Changes to a minibinder against a Listeria acetyltransferase

The target is 2,3,4,5-tetrahydropyridine-2,6-dicarboxylate N-acetyltransferase from Listeria, possibly just one domain of it: MAPLSYSYELLKDDVHFILAIGNVDDRFEVAKRVMHIPENRYATIIHPDAYVDRTVKIGAGTYISANAAIMHDVSIGHHTSILTGSVIEYESRIGSFVNISPNATLCGNVCVDDISFVGAGASIIQGITLGKRNLIGAGATVIRDVADNSLALGTPAMSKPRKTETTLFNVFF

The starting design is a 64-residue minibinder: MSKNSPVIIIGTKPRADEVRDSLLAIKRREVAAEGLDPAERIRVRFLPVDDANEALRVERVPRR

The site centers on the target strand from His16 to Ala20. In the starting design, the binder's first strand and its flanking loops pair with it through backbone hydrogen bonds. The binder's helix lies across target Ile18, Ala20, Ile45 and Tyr63, then continues past His47 and Pro48 to Asp49.

All structures and binding effects described here are computed estimates and would need testing by experiment. Each trial is compared with the parent, the best design up to that point.

Trial 1. F46W is predicted to be harmless, with no gain, and the parent stays. Position 46, in the binder's second strand, makes no lasting target contact with either ring, so the larger tryptophan has nothing new to grip.

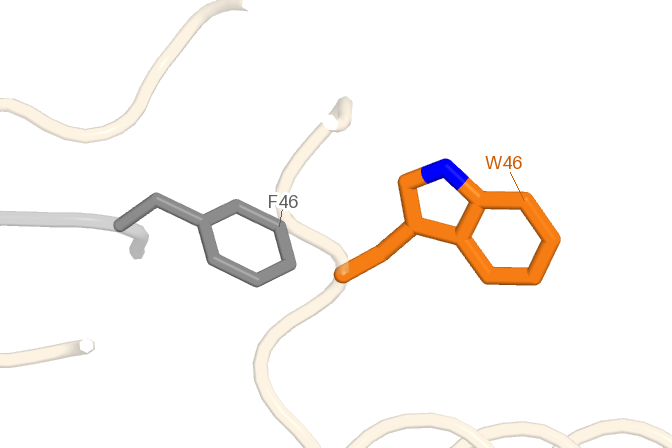
F46W, with the old binder overlaid on the new pose, the old side chain gray and the new one orange; target residues, blue in these close-ups, are too distant to appear. Dashes in these pictures mark polar contacts in a single prediction; only those that persist from model to model count as bonds in the text.

Trial 2. The prediction for E18D is neutral, so it is not adopted. Both acids, in the binder's helix, hydrogen-bond to target Tyr63 through a backbone interaction. Side-chain length probably matters little in this arrangement.

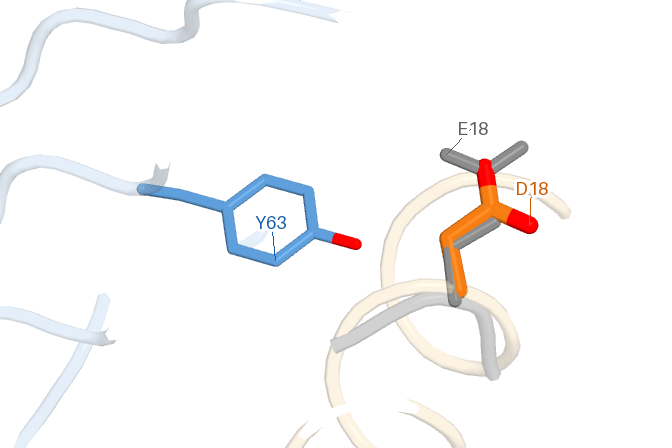
E18D beside target Tyr63.

Trial 3. I8V, R29F and R45M together are predicted to be harmful and are dropped. The variant cannot be placed reliably on the target. In the parent, binder Ile8 rests against target Leu10, Val15 and Phe17, Arg29 forms a salt bridge with target Asp49, and Arg45 has no stable contact. Valine offers less hydrophobic bulk and phenylalanine cannot pair with an acid, so either could contribute.

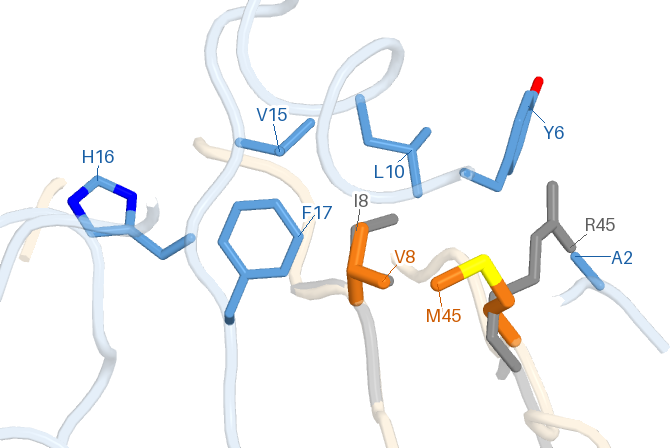
I8V and R45M, with target residues including Leu10, Val15 and Phe17.

Trial 4. R15L with V49S is predicted to be very helpful, and the pair becomes the parent. Binder Arg15, in the helix, hydrogen-bonds to target Ser81 and Asn99 but sits near the like charge of target Arg27. Leucine gives up those bonds and the contact with target Leu83, while still touching Ala20, Ile21 and Tyr63. The bulky, charged tip of arginine may suit this largely nonpolar spot poorly. Binder position 49 is off the interface before and after, though its share of the gain is unknown.

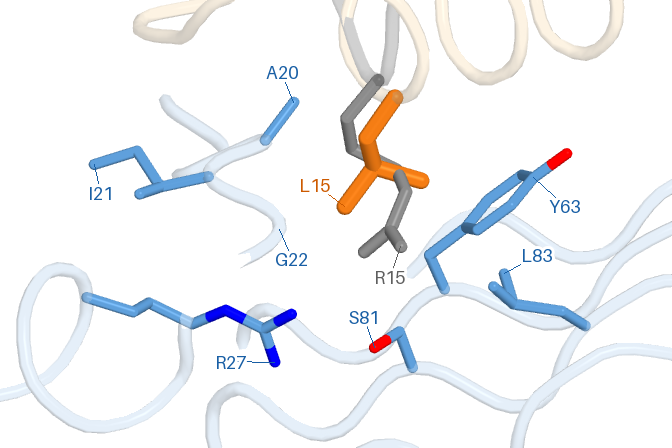
R15L among target residues including Ala20, Ile21, Arg27 and Tyr63.

Trial 5. I9H, E18S and V19A are predicted to be very harmful and are discarded. No dependable binding mode emerges. In the parent, binder Ile9 and Val19 both cover target Ile18, Val19 also meets Ala20 and Tyr63, and Glu18 only grazes the target. A polar histidine and a small alanine plausibly leave this hydrophobic patch poorly covered.

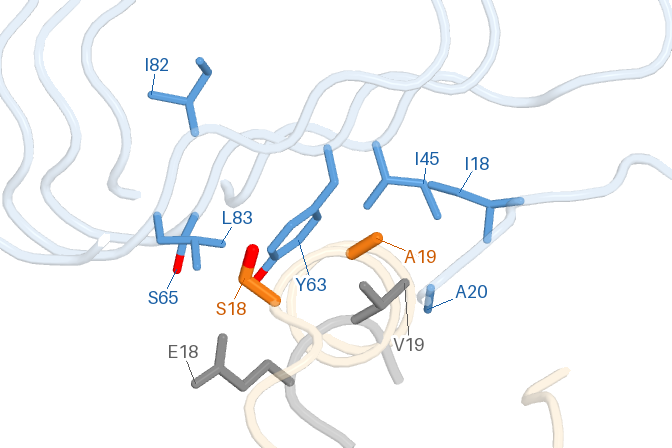
V19A and E18S, overlaid on the earlier design's pose, near target Ile18, Ala20 and Tyr63.

Trial 6. Combining T12I with R29M is predicted to be very harmful, and the parent stands. Binder loop position 12 keeps its backbone bond to target Ala20. Met29 still leans on target Pro48 but, being uncharged, loses the salt bridge to Asp49. Binder Ile9 also leaves target Ile18. The missing charge pair is a likely contributor, although T12I cannot be cleared.

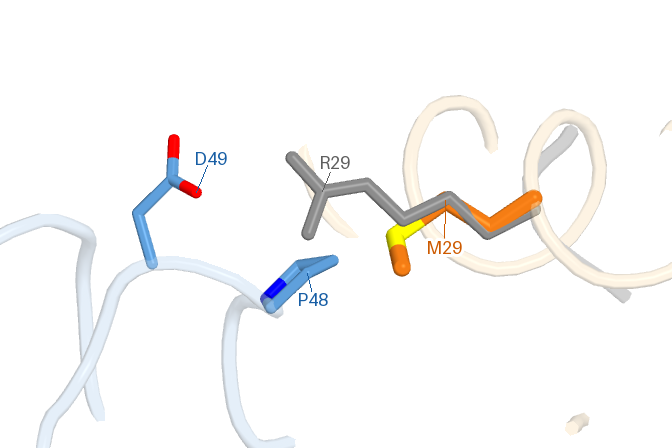
R29M beside target Pro48 and Asp49.

Trial 7. P6T, S22A and A55Q are predicted to be harmful as a set and are not kept. Binder Thr6 preserves proline's contacts with target Val15 and His16, and Gln55 merely brushes target Met1. In the helix, Ala22 stays against target His47 and Tyr63 but lacks the hydroxyl that bonded to Tyr63. That is the clearest loss and may account for the decline.

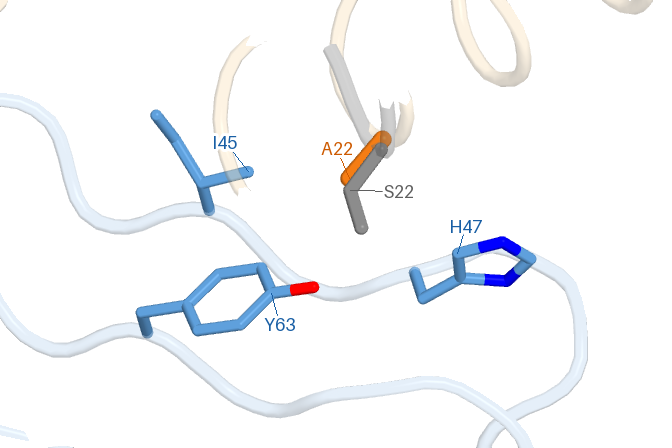
S22A with target Ile45, His47 and Tyr63.

Trial 8. A52S is predicted to be helpful and joins the parent. This binder loop position has no persistent target contact as alanine or serine, so its contacts do not explain the gain.

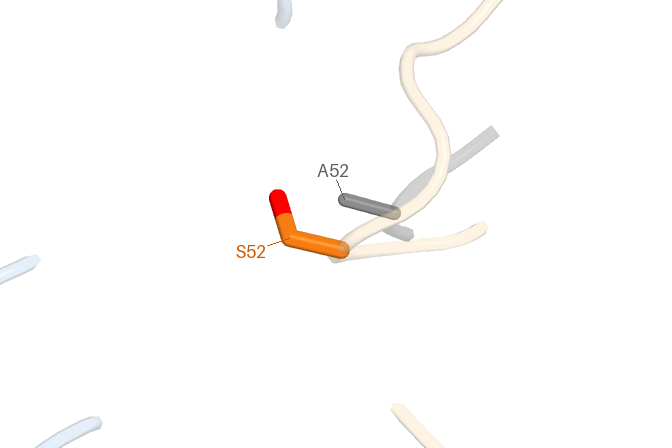
A52S, with no target residue near enough to draw.

Trial 9. The prediction for E18P with S49E is very harmful, and both are rejected. The variant's placement is uncertain. In the current parent, binder Glu18 hydrogen-bonds to target Tyr63, Ser65 and Thr84, while Ser49 just grazes target Ala2. Proline has no polar side chain for that network and tends to distort helices, making it the likelier cause.

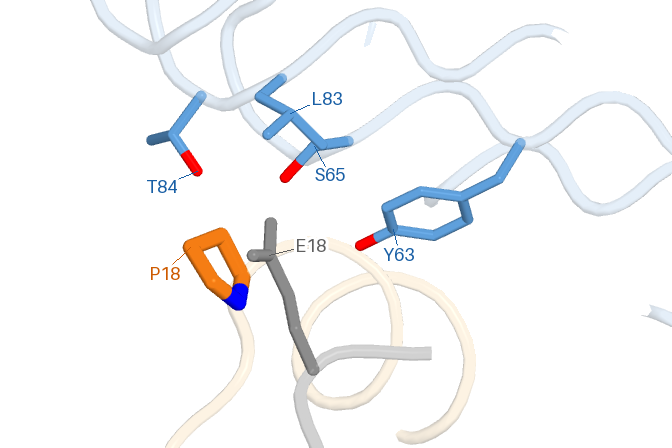
E18P, overlaid on the earlier design's pose, near target Tyr63, Ser65 and Thr84.

Trial 10. I10H, A16V and P48S together are predicted to be helpful and are carried forward. Binder His10 retains the strand's backbone bonds to target Ile18 and Ala20 and its contact with Leu19. It trades target Phe17 for Leu4, and its polar ring hydrogen-bonds to Tyr6. In the helix, Val16 settles against target Ala20, which alanine scarcely reached. Binder position 48 skims target Tyr6 either way. These additions seem to outweigh the loss of contact between binder Leu15 and target Ile21, and of a salt bridge between binder Arg57 and target Asp13.

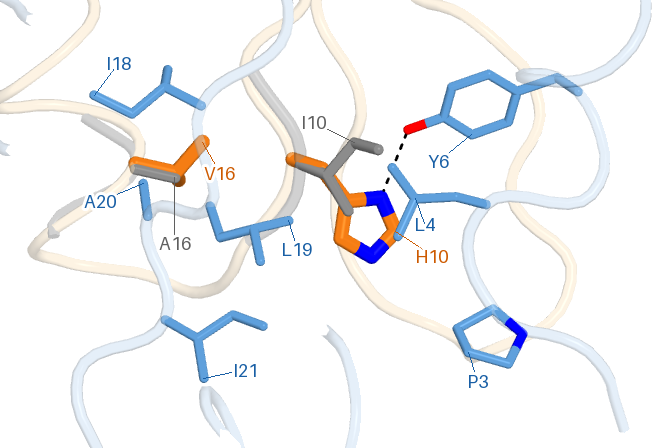
I10H and A16V, with target residues including Leu4, Tyr6, Leu19 and Ala20.

Trial 11. Reverting with H10I and V16A is predicted to be harmful, so the parent stays. Binder Ile10 returns to target Phe17 but loses Leu4 and the bond to Tyr6, and Ala16 hardly reaches target Ala20. Since binder Ser48 remains, at least one of His10 and Val16 evidently contributes to the parent's advantage.

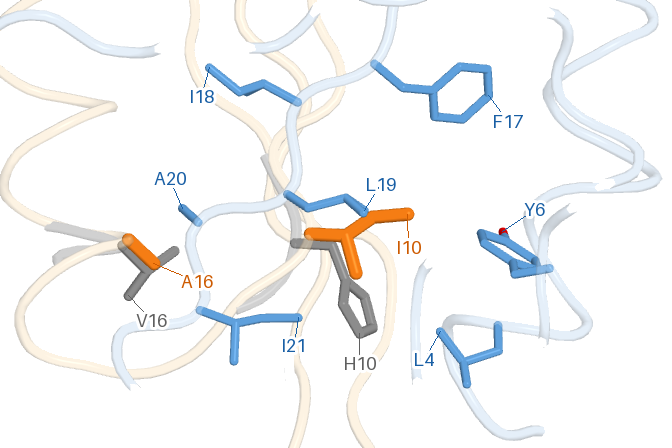
H10I and V16A near target Leu4, Tyr6, Phe17 and Ala20.

Trial 12. P6T, N53E and V58A are predicted to be very harmful and are set aside. Binder Thr6 gains a backbone bond to target Asp14 but leaves Val15, Glu53 forms a salt bridge with target Arg33, and position 58 stays clear of the target. The binder shifts, and Glu18 keeps only a backbone bond in place of its network with target Tyr63, Ser65 and Thr84. The new charge pair apparently cannot make up for that rearrangement.

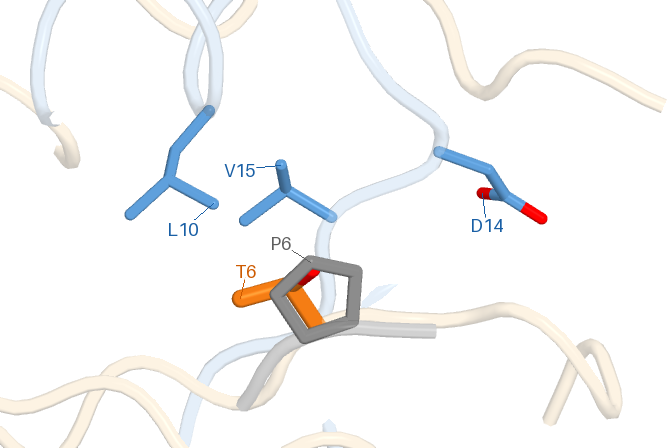
P6T near target Leu10, Asp14 and Val15.

Trial 13. V7I with I8L is predicted to be harmless but no improvement, leaving the parent in place. Binder Ile7 still meets target Ala43. Leu8 loses target Tyr6 and Val15 but holds Leu10, Phe17 and the backbone pairing. The strand seems to accept these similar hydrophobic side chains.

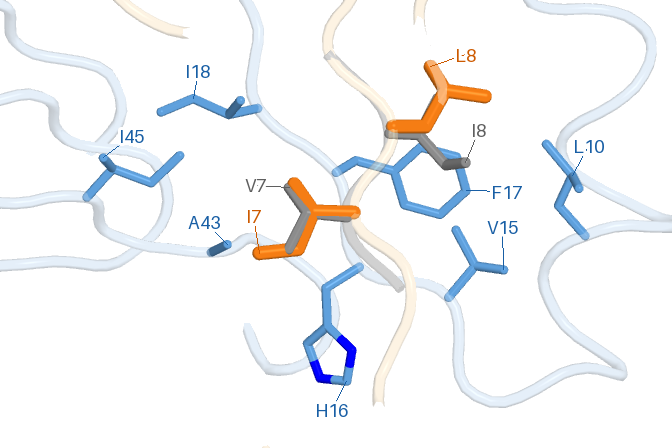
I8L and V7I, with target residues including Leu10, Phe17 and Ala43.

Trial 14. Together, P6F, A25Q and R29S are predicted to be very harmful, and none is kept. The binder moves, with Phe6 lying against target His16 and Ala43 and binder Ser5 taking over proline's old contacts. In the helix, Gln25 and Ser29 both lose target Pro48, and the salt bridge to Asp49 disappears. Both the displaced loop and the loosened helix could be responsible.

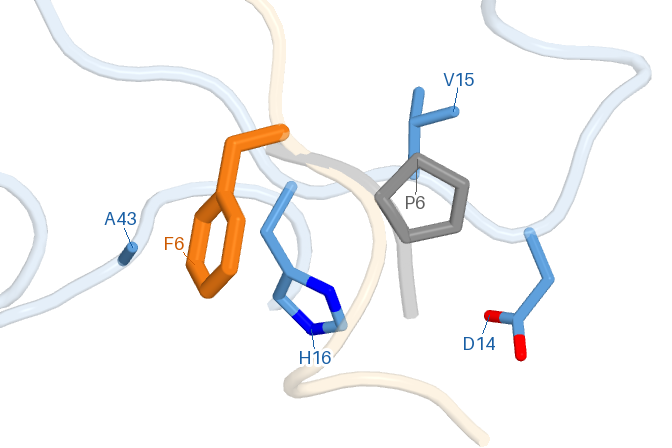
P6F with target Asp14, Val15, His16 and Ala43.

Trial 15. H10I paired with A55P is predicted to be very harmful, and the parent is retained. Binder Ile10 again lacks the links to target Leu4 and Tyr6. Pro55, in the binder's third strand, exchanges target Tyr6 for Met1, and the pose shifts. Both changes loosen the hold on target Tyr6, and proline may also disturb its own strand.

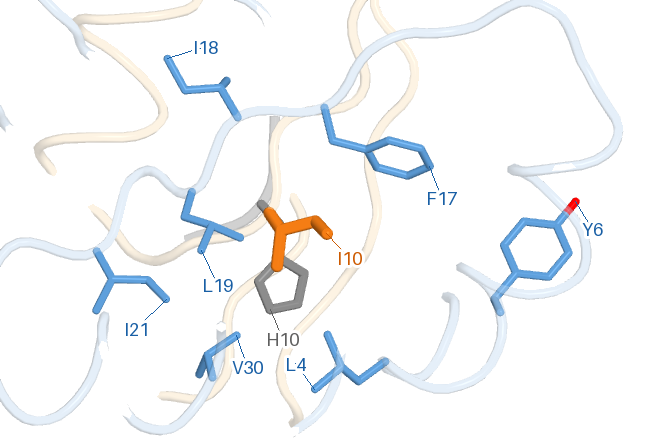
H10I among target residues including Leu4, Tyr6, Phe17 and Leu19.

Trial 16. Reverting with V16A and S48P is predicted to be very harmful and is not adopted. Binder Ala16 largely withdraws from target Ala20, while position 48 still only skims target Tyr6. Binder Glu18 loses its bonds to target Tyr63, Ser65 and Thr84. His10 is therefore not enough alone, and Val16 or Ser48 may help seat the helix.

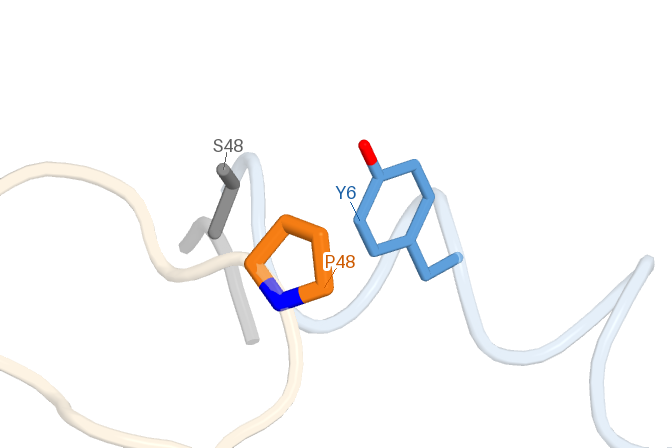
S48P beside target Tyr6.

Trial 17. H10I, L15G and R57T are predicted to be very harmful, so all are dropped. Besides the usual losses at binder position 10, Gly15 leaves target Tyr63 and only grazes Ala20, and Thr57 gives up a marginal contact. Binder Val16 loses target Ala20, and Glu18 loses side-chain contact with Tyr63. Glycine offers no side chain and favors helices poorly, which may unsettle its neighbors.

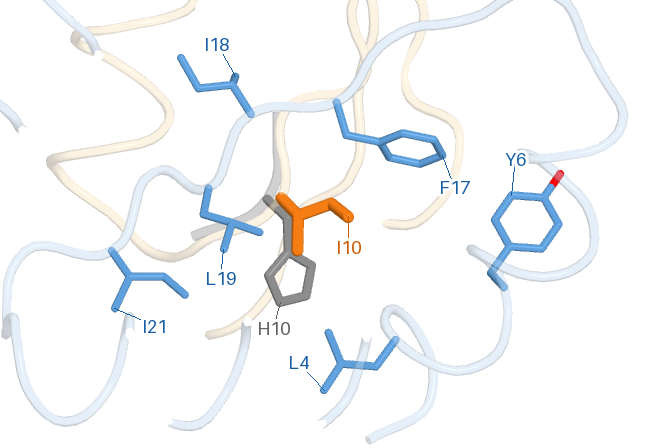
H10I near target Leu4, Tyr6, Phe17 and Leu19.

Trial 18. The set N4D, L15K and P62A is predicted to be harmless, without displacing the parent. Binder positions 4 and 62 stay off the interface. Lys15 lies against target Ala20 and Ile21 rather than Ala20 and Tyr63, its hydrocarbon stem perhaps standing in for leucine. Positive charge is tolerated here, so charge alone is unlikely to explain the gain in trial 4.

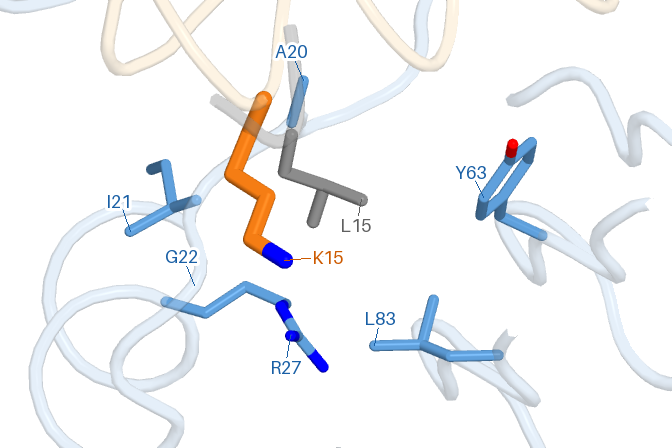
L15K among target residues including Ala20, Ile21, Arg27 and Tyr63.

Trial 19. E18Y with V19A is predicted to be harmful and is discarded. Binder Tyr18 rests against target Tyr63 with a backbone bond, but does not reproduce glutamate's bonds to Ser65 and Thr84. Ala19 loses target Ile18 and scarcely reaches Ala20 and Tyr63. The weaker polar network and thinner hydrophobic contact probably both matter.

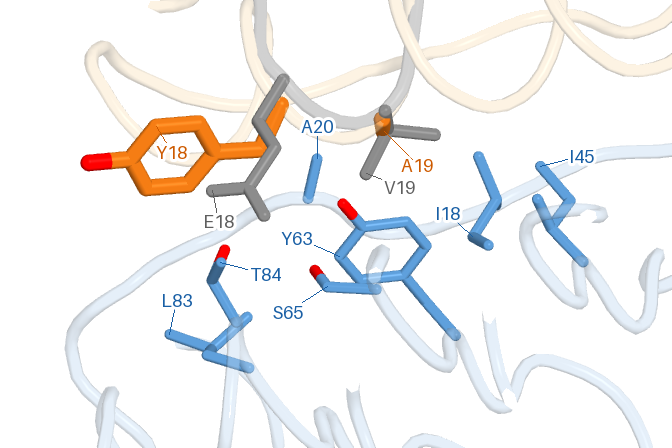
E18Y and V19A, with target residues including Ile18, Tyr63, Ser65 and Thr84.

The best design comes from trial 10 and carries I10H, R15L, A16V, P48S, V49S and A52S. It is predicted to be far better than the start, with a confidently modelled interface.

Its sequence is: MSKNSPVIIHGTKPLVDEVRDSLLAIKRREVAAEGLDPAERIRVRFLSSDDSNEALRVERVPRR

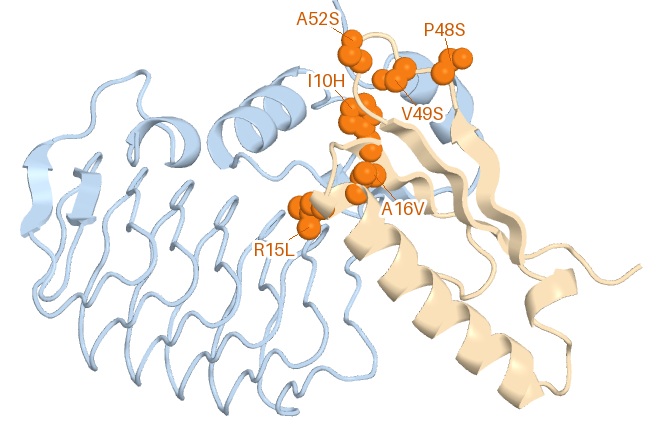
The final complex, with the target pale blue, the binder pale orange and side chains that differ from the start as orange spheres.

The predictions favor a binder strand paired with target His16, Ile18 and Ala20. They support isoleucine or leucine at binder position 8 against target Leu10 and Phe17, a hydrophobic residue at 9 over Ile18, and histidine at 10 reaching Leu4 and Tyr6.

Along the binder's helix, they favor leucine or lysine at 15 and valine at 16 and 19, covering target Ala20 and its nonpolar surroundings. The preferred polar partners are binder Glu18 for target Tyr63, Ser65 and Thr84, binder Ser22 for Tyr63, and binder Arg29 for Asp49. Binder Ser52 is also favored, for reasons the contacts do not show.

The predictions argue against arginine or glycine at binder position 15, alanine at 16 or 19, proline at 18 or 55, and replacing Pro6, His10 or Arg29. Most of these preferences come from grouped changes, so the overall pattern is firmer than the case for any single residue.